A helical minibinder against the regulatory protein RecX

The binder covered a mostly helical surface of RecX, a regulatory protein from Gammaproteobacteria. Leucines formed a hydrophobic patch there, bordered by arginines, other polar residues and short loops. Every structure and binding outcome described here came from computation rather than experiment.

Target sequence: MRLLARREHSRLELAAKLARRGHPDGLIGQALDRLEDDGSLSDARFAEVYARGRAERGYGPRRIRQELRQRGVPDAIADAALAALDVDWRARARAVHRKRFGDAASGDWKARARQLRYLQDRGFDPDFLRDFPDDAE

Starting binder: SSSSSISSSDRRIARRQFRRFRRYMDAREAAAAEDPDVDIDEALEDGLDALLRAVESEGVSDDAISEFFSS

The binder's second helix began with Asp41 against the target's Arg7–His9 loop. Its Leu44, Leu48 and Leu52 lay along the leucine patch, while Glu45, Asp46 and Asp49 formed salt bridges with target Arg21. The first and third helices reached toward target Arg34. Each variant carried binder mutations and was compared with the parent, the best design up to that point.

For Glu45Leu, Leu48Phe and Leu52Pro, predicted affinity was severely compromised. Glu45 had paired with target Lys17 and Arg21, which leucine cannot do, and Leu48 had nestled among target Leu14, Leu18 and Leu35. Proline, lacking a backbone amide hydrogen, may also have distorted the helix. No reliable bound arrangement emerged, so the causes remained conjectural.

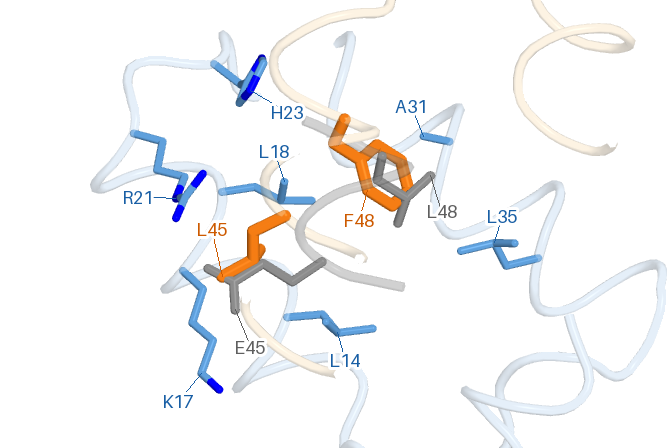
Leu48Phe and Glu45Leu near target Leu14, Lys17, Leu18 and Arg21, with old side chains gray, new ones orange and target residues blue. Throughout, dashed lines are the polar contacts of just the one model drawn; the text counts only contacts that most of the models share.

Ile40Val, Phe69Met and Ser71Pro were predicted to make binding about the same. Val40 picked up a contact with target Arg7, and Pro71 gave up a marginal one with Arg34. Met69 rested against target Gln30, Ala31 and Arg34 as phenylalanine had, suggesting that an aromatic ring was dispensable there.

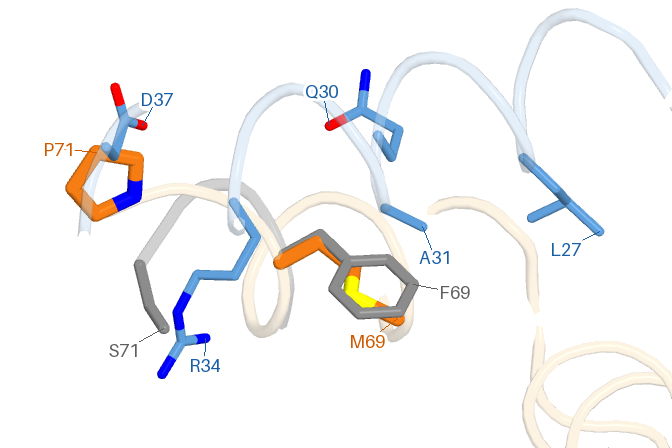
Phe69Met and Ser71Pro near target Gln30, Ala31 and Arg34.

With Leu52His, Glu56Met and Phe69Ile, affinity was expected to fall sharply. The model could not place this binder with certainty. Histidine brought polarity to a position that had touched target His23 and Leu27, methionine could not replace Glu56's hydrogen bond to His23, and branched isoleucine may have fitted poorly at position 69.

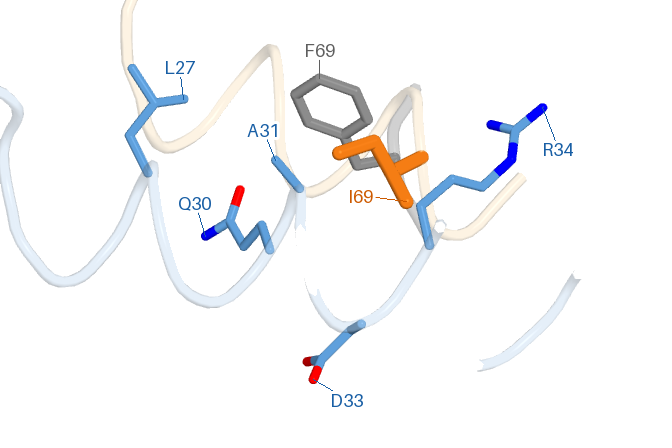
Phe69Ile, overlaid on the parent's pose, near target Gln30, Ala31 and Arg34.

In the presence of Asp41Gln, Asp49Trp and Phe68Asp, modelled binding appeared greatly diminished, with no dependable docking. Asp49 had both bridged to target Arg21 and hydrogen-bonded to His23, a role poorly suited to bulky, neutral tryptophan. Asp41's loop contacts and Phe68's backbone bond to target Arg34 may have suffered too.

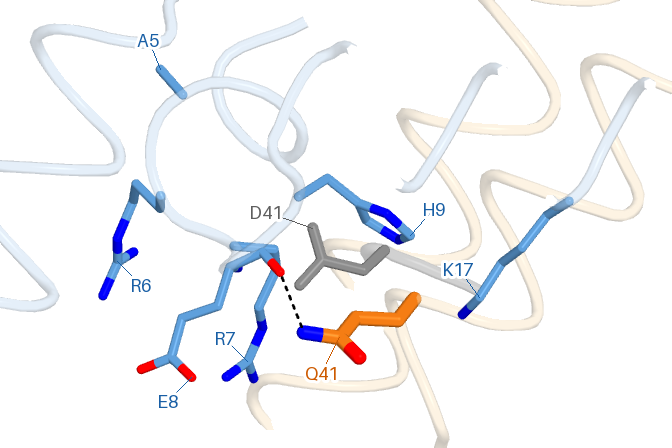
Asp41Gln beside target Arg7, Glu8 and His9.

For Asp41Gln, Glu45Trp and Phe69Met, predicted affinity was compromised, and the binder's placement was uncertain. Since Met69 had been tolerated earlier, suspicion fell on lengthening residue 41 against the target loop or replacing Glu45's salt bridges with a large ring.

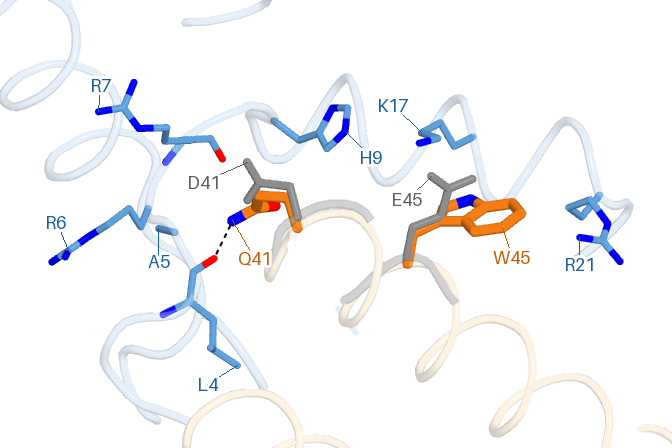
Asp41Gln and Glu45Trp near target Arg7, His9, Lys17 and Arg21.

Leu48Glu, Leu52Met and Asp62Tyr would, on the prediction, make binding much weaker. No trustworthy complex resulted. Asp62 had had no consistent partner, but Leu48 had sat among the target's leucines, where burying a carboxylate would probably be costly.

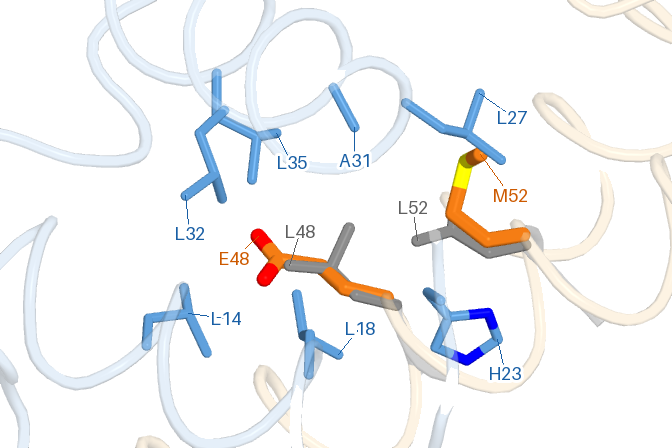
Leu48Glu and Leu52Met, overlaid on the parent's pose, near target Leu14, Leu18, Leu27 and Leu35.

Given Arg22Asp, Ile40Pro and Asp41Glu, computed affinity dropped steeply, and the binding mode was unresolved. Arg22 had formed a salt bridge with target Asp38, so reversing its charge plausibly introduced repulsion, despite removing a like charge near target Arg34. The other mutations may have disturbed the fit beside the target loop.

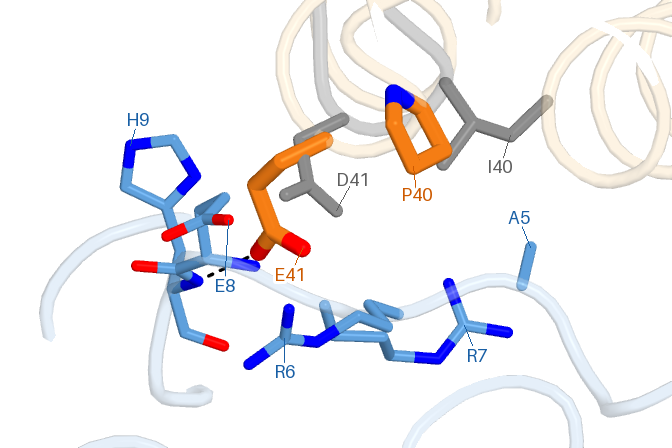
Asp41Glu and Ile40Pro beside target Arg7, Glu8 and His9.

With Glu45Val, Glu56Arg and Ser66Asp present, predicted binding appeared essentially unaffected. Val45 traded salt bridges for contact with target Lys17 and Leu18, Arg56 still hydrogen-bonded to His23, and Asp66 touched Gln30 without serine's hydrogen bond. The binder shifted, and Leu48 left target Leu14, while Arg53 bonded to the backbone of target Arg21. Gains and losses may have cancelled.

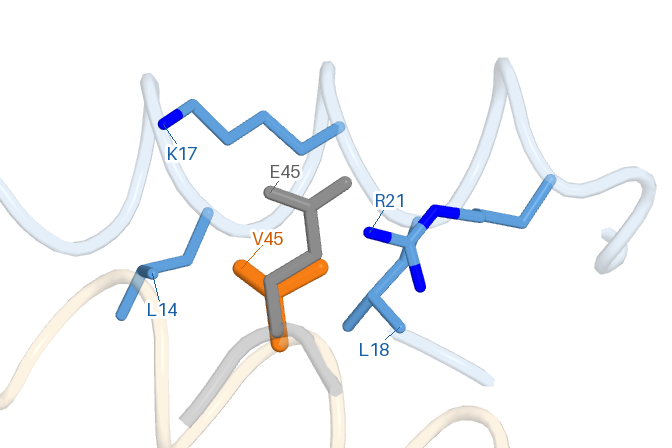
Glu45Val near target Lys17, Leu18 and Arg21, with the parent overlaid on the new pose.

For Phe18Met, Asp41Phe and Phe69Tyr, predicted affinity was roughly unaltered. The binder, however, docked differently. Phe41 reached target His9, Leu14, Leu35 and Leu41, Met18 moved from target Arg34 to Leu27, and Tyr69 met Leu27 with a backbone bond to Gln30. This said little about how these residues would suit the original arrangement.

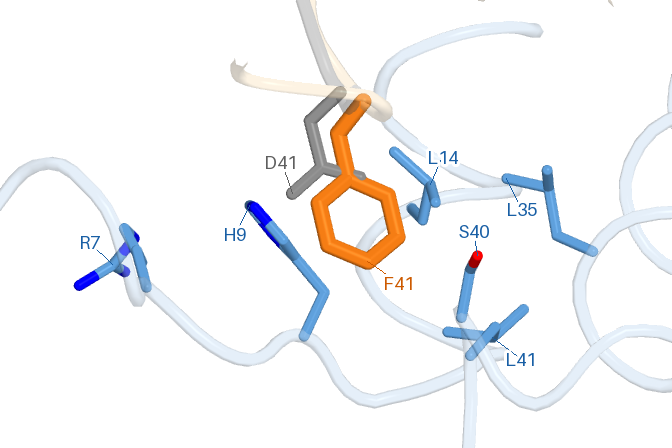
Asp41Phe near target His9, Leu14, Leu35 and Leu41, with the parent overlaid on the new pose.

Phe18Asp, Ile40Trp and Asp49Tyr were predicted to make binding far weaker. Phe18 had leaned on target Arg34, and tyrosine could not reproduce Asp49's salt bridge to target Arg21. An aromatic at position 49 had again accompanied uncertain docking, although the other mutations could share the blame.

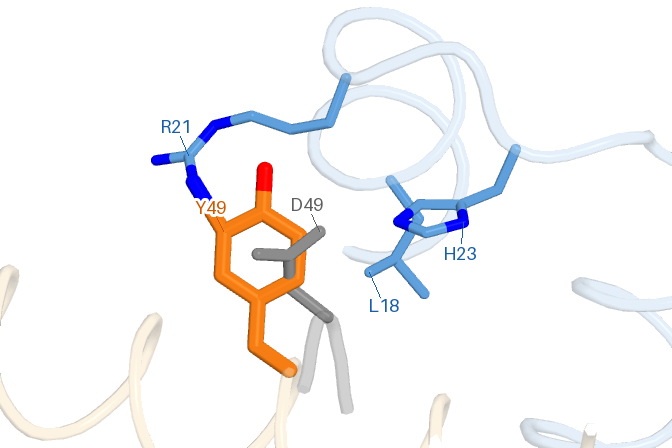
Asp49Tyr near target Leu18, Arg21 and His23.

With Asp41Met, Leu48Tyr and Leu52His, affinity was expected to decrease greatly, and no convincing arrangement was found. Besides lengthening the residue at the target loop, this variant replaced leucines with polar rings, which probably suited the target's hydrophobic patch poorly.

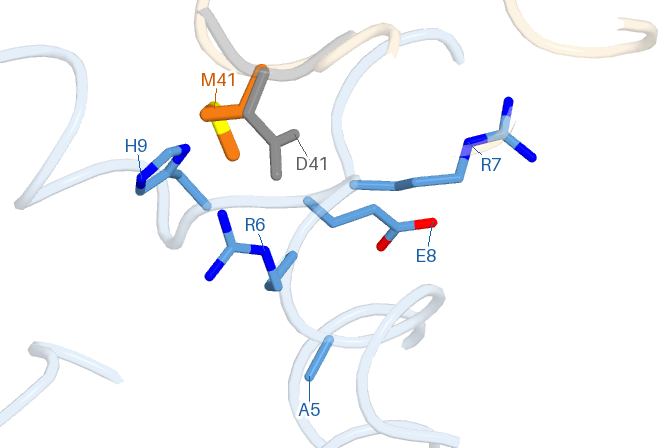
Asp41Met, overlaid on the parent's pose, beside target Arg7, Glu8 and His9.

In the presence of Glu34Arg, Asp41Gly and Leu52Phe, modelled binding appeared greatly enhanced. Gly41 made a backbone-to-backbone hydrogen bond with target Arg7, perhaps because losing the side chain let the chains approach. Phe52 kept target His23 and Leu27 and extended to Ala31, offering more nonpolar surface. Binder residue 34 had no lasting contact before or after.

The binder also shifted: Arg22 moved away from target Arg34 and bonded to Ser40, while Leu48 lost target Leu14 and Glu56 lost His23. No single mutation could be credited, and all were carried into the new parent.

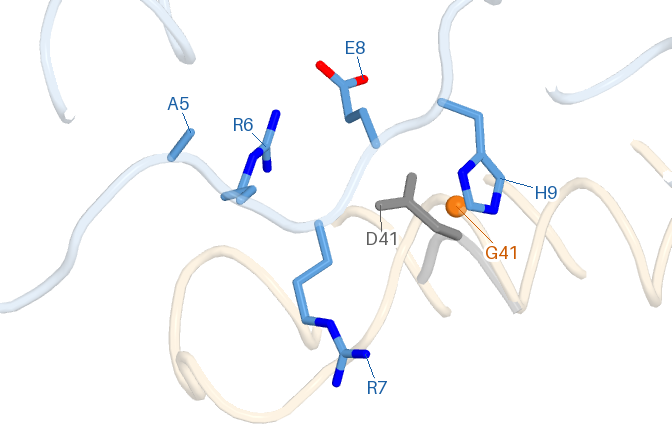
Asp41Gly beside target Arg6, Arg7 and Glu8.

For Leu44Ile, Phe52Tyr and Ser70Gly, predicted affinity was badly compromised, leaving no credible placement. Tyrosine added a hydroxyl to a ring that had lain against target His23, Leu27 and Ala31, possibly with no room or partner for it. Isoleucine might also have spoiled Leu44's fit with target Leu14, and glycine might have loosened the third helix.

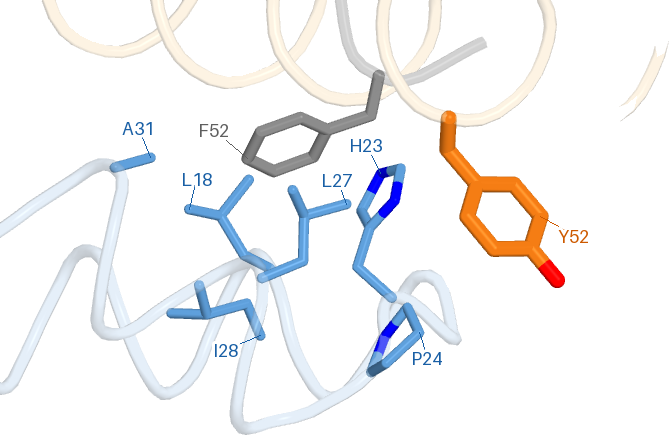
Phe52Tyr near target His23, Leu27 and Ala31.

Phe18Leu, Glu29Ala and Leu48Pro would, on the prediction, make binding much weaker. The complex was poorly defined. Phe18 had touched target Arg34 and Leu35, and Glu29 nothing consistently. Proline was the likeliest culprit, since it threatened both the central helix and Leu48's contacts with target Leu18 and Leu35.

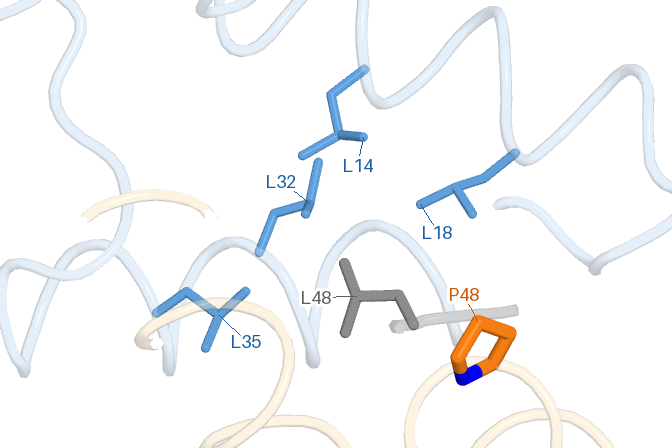
Leu48Pro, overlaid on the parent's pose, near target Leu14, Leu18 and Leu35.

Given Ala33Asp, Glu56Gln and Ser66Ala, computed affinity increased. Ser66 had only grazed the target, whereas Ala66 settled against its Leu27 and Gln30, as might suit a small, nonpolar, helix-favoring residue. Gln56 brushed target His23 and Leu27, Asp33 found no regular partner, and Phe18 lost target Leu35. These mutations were kept together in the next parent, their separate contributions unknown.

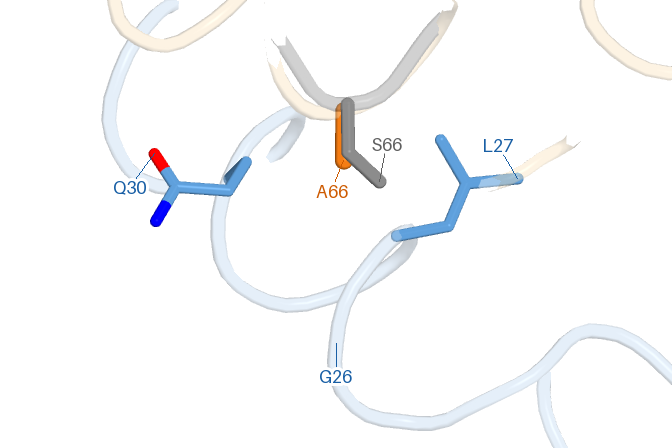
Ser66Ala near target Gly26, Leu27 and Gln30.

With Ala32Tyr, Pro36Asp and Phe68Gln present, predicted binding appeared diminished. Tyr32 gained contact with target Arg6 and a hydrogen bond to Glu8, Asp36 skimmed Arg6 instead of Arg7, and Gln68 preserved the backbone bond to target Arg34. However, Asp62 lost target Pro24 and Ala66 lost Leu27 and Gln30, suggesting that poorer seating of the third helix outweighed the gains.

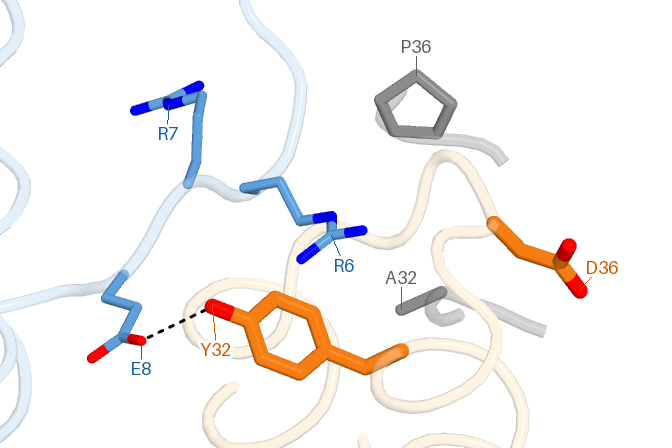
Ala32Tyr and Pro36Asp beside target Arg6, Arg7 and Glu8.

For Ala32Ser, Leu44Arg and Ser70Ala, predicted affinity was largely unaltered. Arg44 retained target Leu14, added Leu35 and bonded to the backbone of Ser40, but approached target Arg45, whose like charge may have offset the benefit. Positions 32 and 70 stayed peripheral, and binder Ser71 gained a backbone bond to target Arg34. The parent was retained.

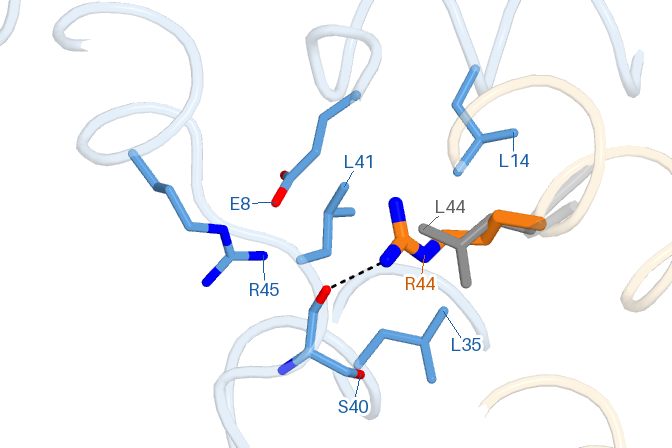
Leu44Arg near target Leu14, Leu35, Ser40 and Arg45.

The best design overall carried Ala33Asp, Glu34Arg, Asp41Gly, Leu52Phe, Glu56Gln and Ser66Ala. It had a confidently modelled interface and was predicted to bind far better than the starting design.

Final binder: SSSSSISSSDRRIARRQFRRFRRYMDAREAAADRDPDVDIGEALEDGLDALFRAVQSEGVSDDAIAEFFSS

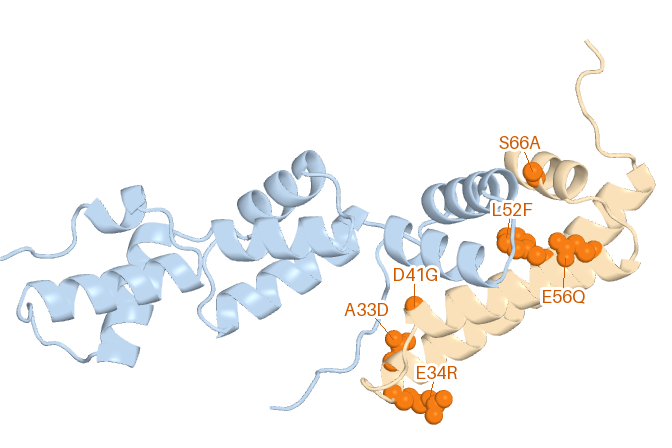
The final complex, with the target pale blue, the binder pale orange and side chains that differ from the start as orange spheres.

Taken together, the predictions favored a hydrophobic second helix on the target's leucine patch, with leucine at binder positions 44 and 48 and phenylalanine at 52. They favored glycine at 41, where the backbone met target Arg7, and acidic residues at 45, 46 and 49 around target Arg21, although one variant tolerated valine at 45. On the flanks, the preferred design paired Arg22 with target Asp38 and placed Ile65, a small Ala66 and a large nonpolar residue at 69 along the target's Leu27–Arg34 helix.

The predictions disfavored proline within the second helix, charge or aromatic bulk at 48, polar rings at 52, aromatics at 49, an acid at 22 and long, flexible side chains at 41. Because mutations always came in groups, each of these preferences remained an inference.